# Minibinder designs for the copper(I)-binding protein of unclassified Candidatus Kentron

Target sequence: MRTIVISLLLVVWTATGCTMDRSEADITITDPWIREAPPGANALAGYMLLRNRSDTDINLVNAEGPDFDTIMFHETITRSGMATMVHLEQIRIPGQKQIAFQPGGMHLMLMQPKRNLTVGDESTIILTFAGGKEVIAEFKVRKSSSNHTTISGDSNTNSKHH

Starting binder: QSAEEYLDQMKEIAEMFMMYLAMAAGGSESISEENMSLDVDPNKKTYTFQVKAENAEEIVEEFEEMVYENLQ

The two are predicted to dock like this:
């Protein structure tokens, strides 16, 4: 059997793949989700917990996904009857810290959905960090605990007086 | 899609929302330009919507919903 040369070449080629790549170990994403919106919504909100396990600051500089035309970073800051809505070019995550994206705060603004996304669906989002590191996450569509349905209490108060 | 286009859309949506609130008040009196203001800073890429009301947080949440419905 003249397989010695082939076997030696296969061993050499497979040995180069023994090194484990753990490049995403420094950044972890927990509980990635998208708030369901009515069909035809022009934007959805995306949420997650980002943890920086490294000793240095890391900046989130871009987000993309095949299901959206554009993804922007957005923050709402509310105090004393004032709301400031901020378009963020990037988000800094300090070394050994975490940043929460959550309703009423920082979020992904997922613009121009290319398909209808309903509870139980998943959407792939690619996060790009300064220095070119990418992390891929599956965002699960779910209902928010928010109850902004209708003016359902004494809903006719304004109508009665006008 | 640029930050300028985003800010312009946000301004238009805020103006629609303020008109919506004024119409919902039915010309009664509770909501006026003194109770609401909009400031856009294109250099900082910020958009500040201010509401002076007991239910300001709820009004801001309604505004945010209108943003999601009307962005292009």

Every structure and binding outcome here is computed, not measured.

## Design 1: A24V

The binder's loop residue A24 has no steady target contact. Is A24V predicted to strengthen, weaken or preserve binding?

Result: Preserve it, by this estimate. V24 makes no lasting contact either, so its extra bulk probably goes unused. The starting binder remains the parent sequence.

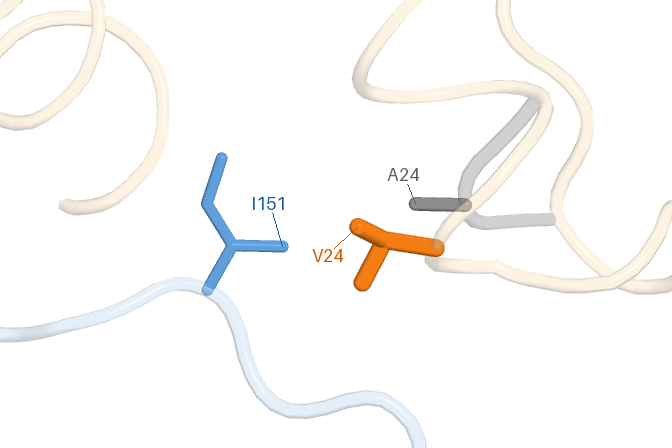
A24V near target I151, old binder overlaid on the new pose, with the old side chain gray, the new orange and target residues blue. Here and below, any dashes link polar atoms that lie close in one sampled model; the description keeps to bonds found in a majority of the models.

## Design 2: Y6F+G26Y+F63W

The binder's Y6, in helix 1, packs against target M72 and H87 and hydrogen-bonds to H74. Its F63, in helix 2, rests on target M85, while loop residue G26 has no steady partner. Would these substitutions strengthen the modelled grip?

Result: No, they weaken it. No reliable pose emerges. Losing the tyrosine hydroxyl or crowding target M85 with tryptophan could be responsible.

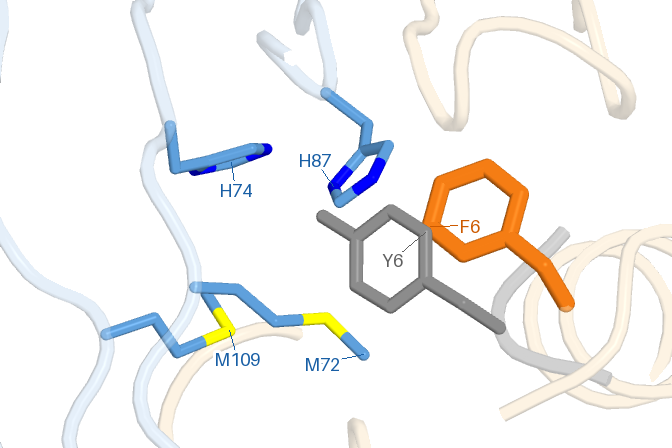
Y6F, overlaid on the earlier pose, with target M72, H74 and H87.

## Design 3: E61D+Q72D

The binder's E61, in helix 2, has no steady contact, and its terminal Q72 grazes target M111 and Q112. Is this pair a help, a hindrance or neither for predicted binding?

Result: A hindrance. The binder cannot be placed confidently. The sparse original contacts do not explain this, though aspartate suits a helix less well than glutamate.

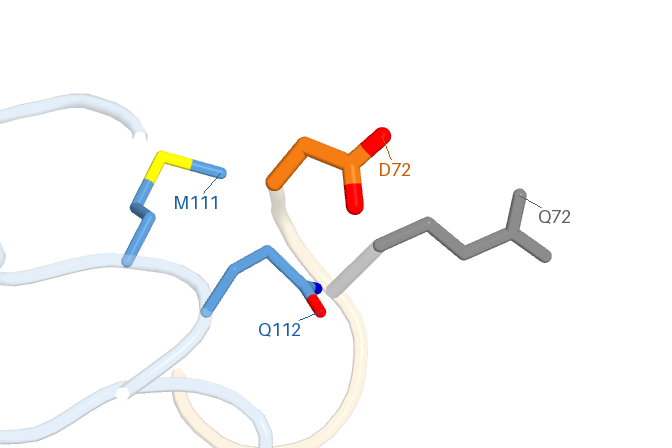
Q72D, overlaid on the earlier pose, with target M111 and Q112.

## Design 4: A24M+A25G+S28A+K45R

The binder's A24, A25 and S28 are loop residues without steady contacts. Its K45, in strand 2, pairs backbones with target H87 and forms a salt bridge with E89. Is this set bad news for predicted binding?

Result: Yes, it is bad news. The pose becomes uncertain. Arginine keeps the positive charge, and no single culprit can be identified.

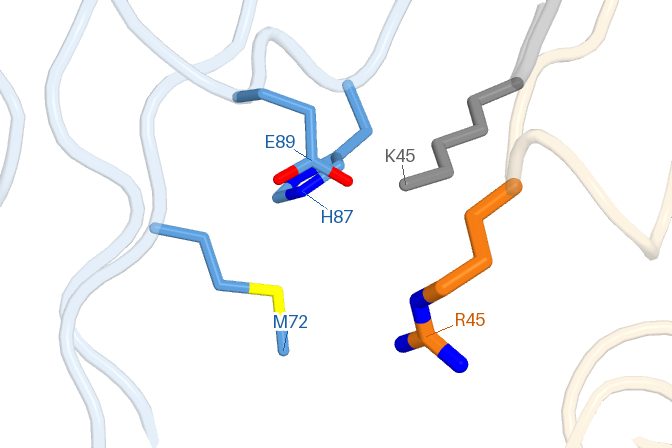
K45R with target M72, H87 and E89.

## Design 5: T46I+Q50V

In binder strand 2, T46 lies against target V86 and Q50 against target M82. Is this variant expected to bind more tightly than the parent sequence?

Result: No, predicted binding is weaker, with no dependable pose. Both new residues suit strands, but neither side chain can hydrogen-bond, which may matter here.

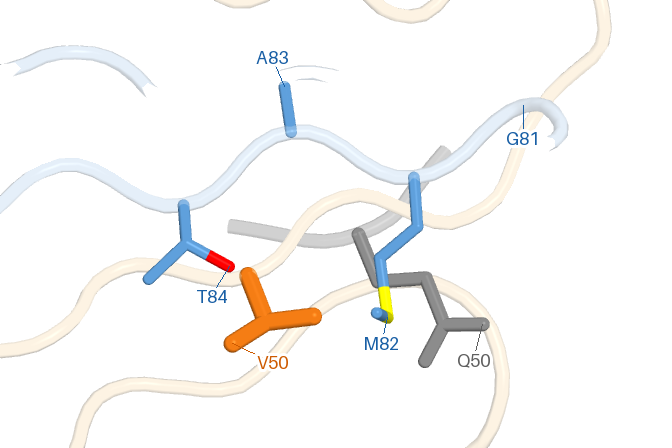
Q50V with target G81, M82, A83 and T84.

## Design 6: A56P+E69R

In binder helix 2, A56 brushes target G81, and E69 has a backbone hydrogen bond to target N42. Does the variant retain, exceed or fall short of the parent sequence's predicted binding?

Result: It exceeds it and becomes the parent sequence. In a shifted pose, P56 nestles against target T78, G81, M82 and A83, while R69 only skims N42. The binder's Y6 also reaches target M111. Proline fits well at a helix's start and offers a nonpolar ring, so it plausibly contributes, although its effect is not isolated.

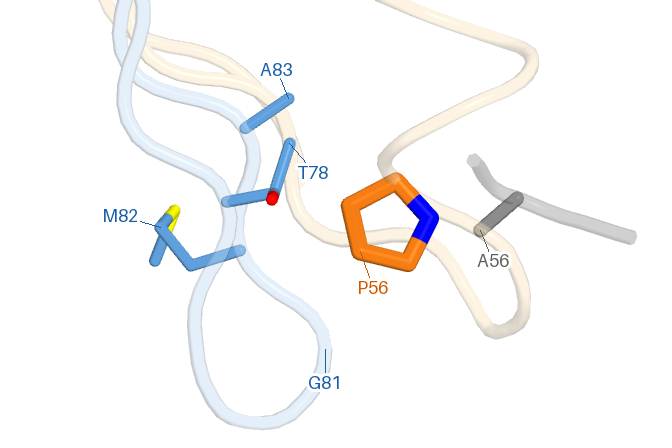
A56P with target T78, G81, M82 and A83.

## Design 7: E64M

The binder's E64, in helix 2, now hydrogen-bonds to target T76. Is E64M estimated to strengthen, weaken or preserve binding?

Result: Strengthen it, by this estimate, and M64 is carried forward. It packs against target H74 and T76, while binder Y47 gains contact with target M85 and binder V60 with target T78. A flexible, nonpolar chain probably suits this methionine-rich face better than a carboxylate, which is costly to bury.

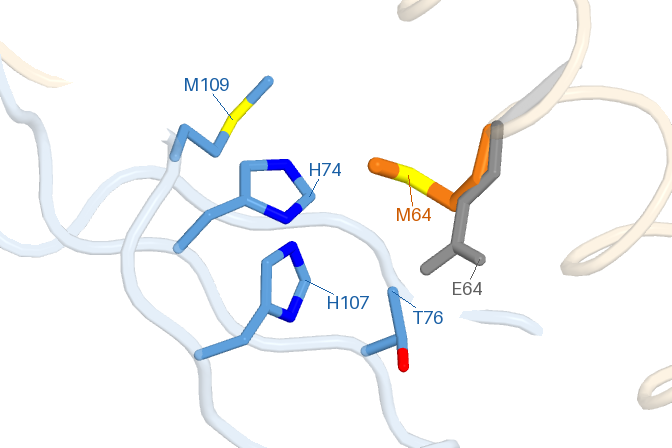
E64M with target H74, T76, H107 and M109.

## Design 8: K45R+V60A+E61K+E65V

The binder's K45 has a backbone hydrogen bond to target H87 and lies against E89. In its helix 2, V60 touches target T76 and T78, while E61 and E65 lack steady partners. Would this set strengthen the modelled grip?

Result: Yes, and all four substitutions join the parent sequence. The pose moves: R45 stays against target E89, A60 meets M85, K61 meets M109, and V65 grazes N42 and M111. Binder M64 spreads onto target M72, M85 and M111, although Y6 loses its packing. A smaller residue at 60 and fewer acidic groups may let the helix settle differently, but the credit cannot be divided.

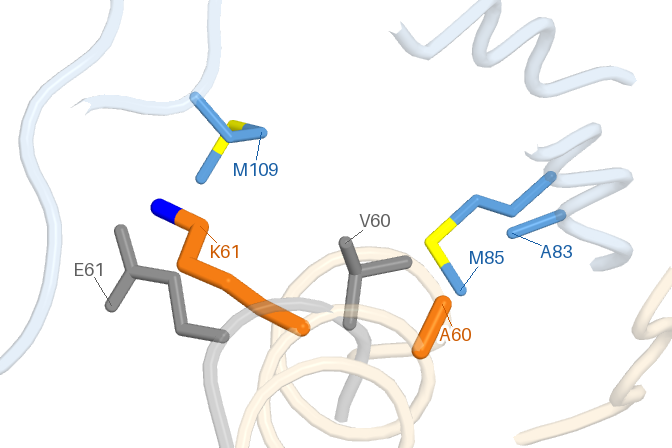
V60A+E61K, old binder overlaid on the new pose, with target A83, M85 and M109.

## Design 9: R45Y+V51L+P56L+R69Y

The binder's R45 lies against target E89, and its strand residue V51 pairs backbones with target A83. Its P56 covers target G81, M82 and A83, and its R69 hydrogen-bonds to target N42. Are these substitutions a help, a hindrance or neither for predicted binding?

Result: A major hindrance. No trustworthy pose is found. Losing the proline's fit or the positive charge beside target E89 may contribute.

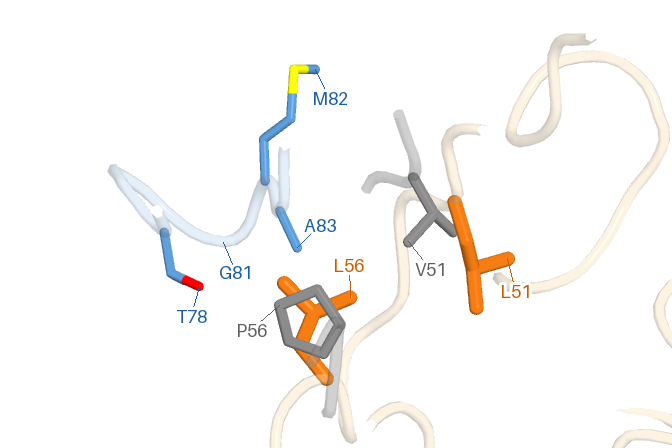
V51L+P56L, overlaid on the earlier pose, with target T78, G81, M82 and A83.

## Design 10: Q1M+Y6R+K52R

The binder's Q1 has no steady partner, its Y6 only brushes target H87, and its strand residue K52 rests on target M82. Is this combination bad news for predicted binding?

Result: Yes, very bad news. M1 finds no steady contact, R52 stays on target M82, and R6 forms a salt bridge with target D69. The pose shifts, separating binder M64 from target M72 and M111, and binder Y47 from target M85. The salt bridge may be a poor trade for that packing.

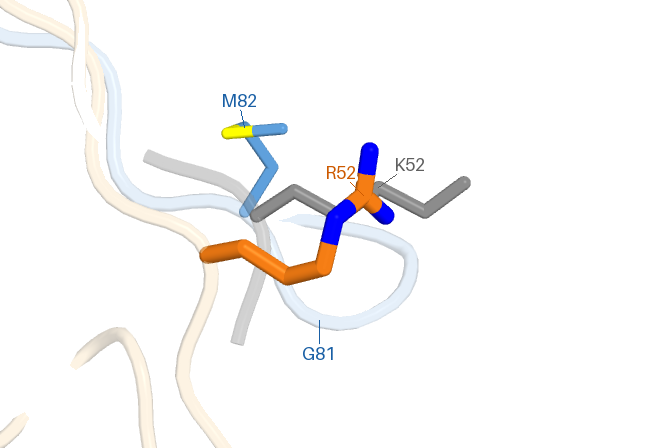
K52R, old binder overlaid on the new pose, with target G81 and M82.

## Design 11: E57P

The binder's E57, early in helix 2, both packs against and hydrogen-bonds to target T78. Is E57P expected to bind more tightly than the parent sequence?

Result: No, predicted binding is far weaker. P57 still touches target T78 but loses the hydrogen bond. Binder R45 also leaves target E89, and binder Y68 leaves target T70. A second proline directly after P56 may strain the helix's start.

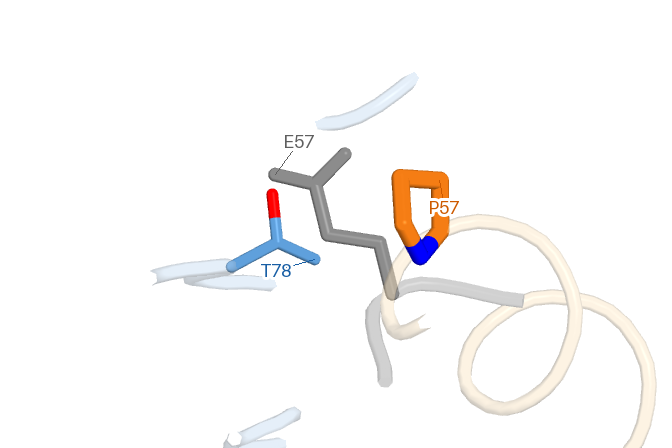
E57P, old binder overlaid on the new pose, with target T78.

## Design 12: T46N+Y47Q+T48V+V51T

All four positions lie in binder strand 2. T46 grazes target H87, L88 and E89, T48 touches V86, and V51 pairs with A83. Y47 hydrogen-bonds to target H74, packs against M85 and H87, and pairs with the H87 backbone. Does the variant retain, exceed or fall short of the parent sequence's predicted binding?

Result: It falls far short, leaving the placement unresolved. Losing the well-connected ring of Y47 is a plausible cause, though the other substitutions may also disturb the strand.

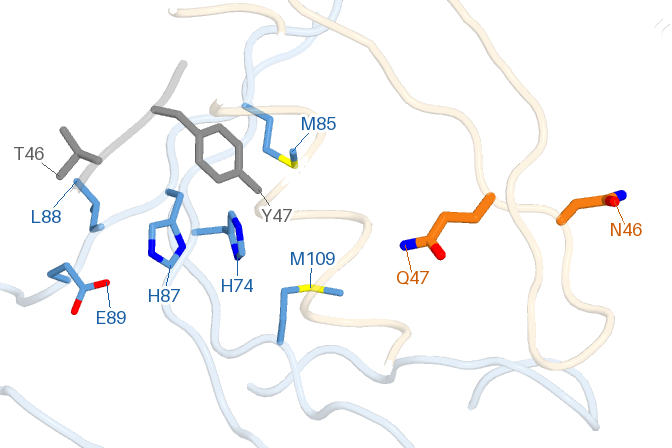
T46N+Y47Q, overlaid on the earlier pose, with target H74, M85, H87, L88 and E89.

## Design 13: M64E+Y68L+R69Y

In binder helix 2, M64 contacts target M72, H74, M85, M109 and M111. Y68 hydrogen-bonds to target D69 and lies against T70, M111 and Q112, while R69 hydrogen-bonds to target N42. Is this set estimated to strengthen, weaken or preserve binding?

Result: Weaken it greatly, by this estimate. In an altered pose, E64 abandons the methionines, hydrogen-bonding to the target's Y47 and G104 backbone and touching its P103 and H107. L68 contacts only target N42, and Y69 has no steady partner. This fits the preference for methionine seen in design 7, though the lost aromatic ring may matter too.

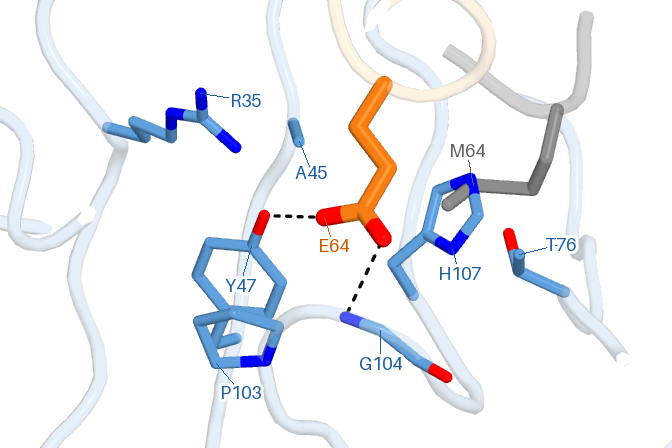
M64E, old binder overlaid on the new pose, with target Y47, P103, G104 and H107.

## Design 14: A3P+A25G+K52R

The binder's A3, in helix 1, and A25, in a loop, lack steady contacts, while its K52 rests on target M82. Would these substitutions strengthen the modelled grip?

Result: Yes, and this becomes the parent sequence. P3 brushes target M72, G25 stays free, and R52 remains on target M82. As the pose shifts, binder Q1 gains backbone hydrogen bonds to target D69 and T70, and Y6 returns to target M72, although E57 loses its hydrogen bond to target T78. Proline may help position the binder's N-terminus. A25G and K52R also appear in designs predicted to be weaker, showing how hard grouped substitutions are to judge individually.

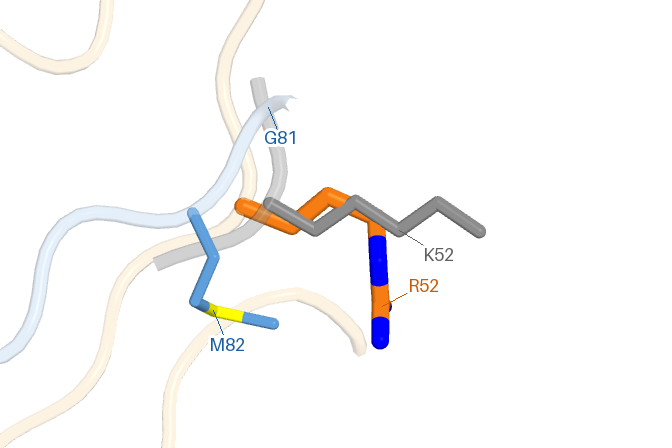
K52R, old binder overlaid on the new pose, with target G81 and M82.

## Design 15: K61M

The binder's K61, in helix 2, has no steady contact in the current pose. Is K61M a help, a hindrance or neither for predicted binding?

Result: A hindrance. M61 reaches target M109, but the binder moves, losing Q1's hydrogen bonds to target D69 and T70 and Y6's packing on target M72. Those losses seem to outweigh the gains, which include E57's restored hydrogen bond to target T78.

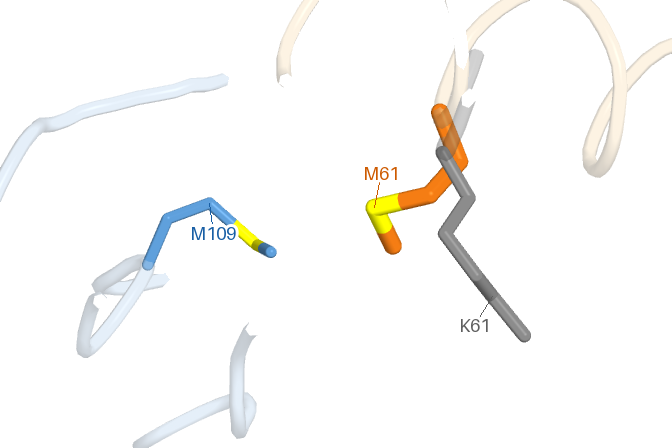
K61M, old binder overlaid on the new pose, with target M109.

## Design 16: T48Y+A53Y

The binder's strand residue T48 lightly touches target T84, M85 and V86, and its loop residue A53 pairs backbones with target G81. Is this pair bad news for predicted binding?

Result: Yes, very bad news. The prediction settles on no convincing pose. Bulky rings may obstruct the close approach that backbone pairing needs.

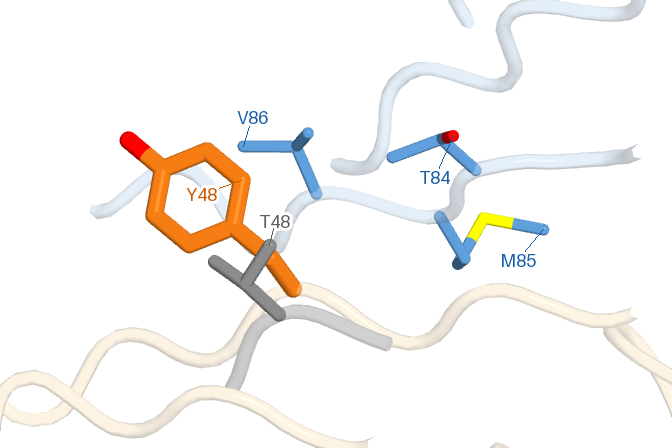
T48Y with target T84, M85 and V86.

## Design 17: V65A

The binder's V65, in helix 2, leans on target loop residue I151. Is V65A expected to bind more tightly than the parent sequence?

Result: No, predicted binding is essentially unchanged, and V65 stays. A65 loses the contact, suggesting that it contributes little.

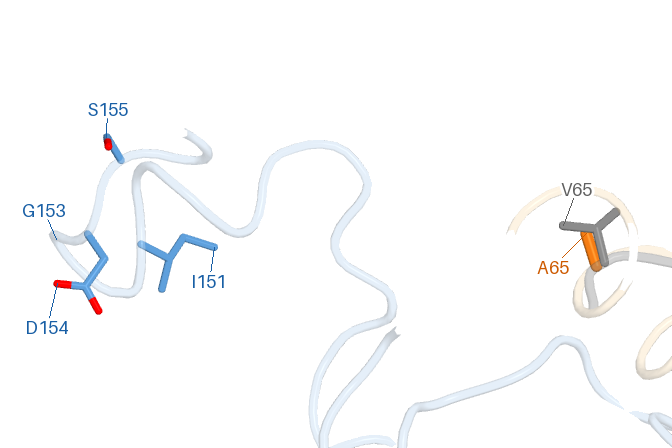
V65A with target I151, G153, D154 and S155.

## Design 18: M10T+Y47H+F49Y+Y68L

In binder helix 1, M10 grazes target H74. In strand 2, Y47 hydrogen-bonds to target H74, covers H74, M85, V86 and H87, and pairs with H87, while F49 pairs with and packs against M85. In helix 2, Y68 contacts target A43, L44, A45 and M109 and hydrogen-bonds to H107. Does the variant retain, exceed or fall short of the parent sequence's predicted binding?

Result: It falls far short. In the shifted pose, H47 keeps its hydrogen bonds but packs only against target H87, and Y49 preserves its predecessor's contacts. T10 and L68 have no steady partners. Reduced aromatic packing at binder positions 47 and 68 probably contributes.

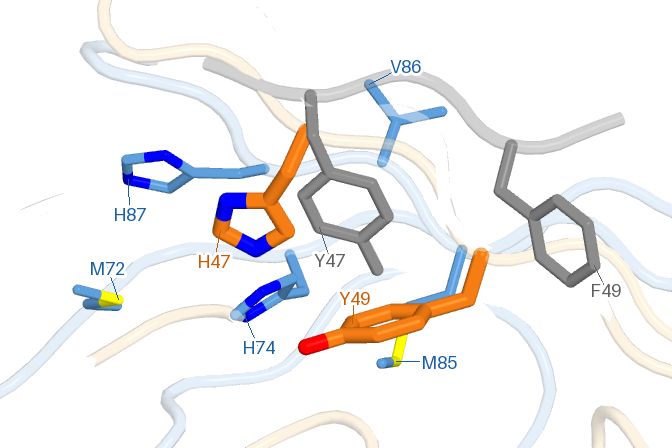
Y47H+F49Y with target M72, H74, M85, V86 and H87.

## The final binder

Design 14 is the best overall, with a confidently modelled interface and far better predicted binding than the starting binder. It carries A3P+A25G+K45R+K52R+A56P+V60A+E61K+E64M+E65V+E69R.

Final sequence: QSPEEYLDQMKEIAEMFMMYLAMAGGGSESISEENMSLDVDPNKRTYTFQVRAENPEEIAKEFMVMVYRNLQ

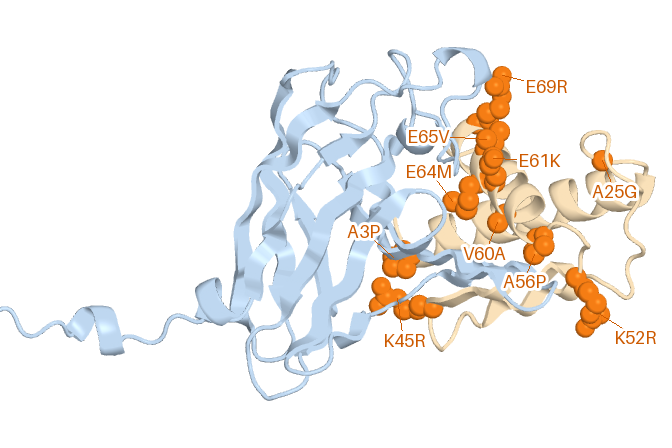
The final complex, target pale blue and binder pale orange, with side chains that differ from the start as orange spheres.

## What this target wants

The predictions favor a binder strand that pairs along the target's edge: binder Y47, F49, V51 and A53 bond to the backbones of target H87, M85, A83 and G81, respectively. Binder R45 adds a positive charge beside target E89.

They also favor aromatic and nonpolar side chains over the target's histidines and methionines. Binder Y6 covers target M72, H87, M109 and M111, while F49 and F63 meet target M85. Tyrosines at binder 47 and 68 combine broad packing with hydrogen bonds to target H74 and H107, and a compact proline at 56 fits beside target T78 and G81 to A83. These preferences rest on contacts and grouped substitutions. The one isolated gain is methionine over glutamate at binder 64, near target H74.

The predictions disfavor proline at binder 57 and methionine at 61. Less certainly, they argue against arginine at 6, tyrosines at 48 and 53, and smaller residues at 47 and 68. A new contact is not enough to improve predicted binding when the surrounding interface pays for it.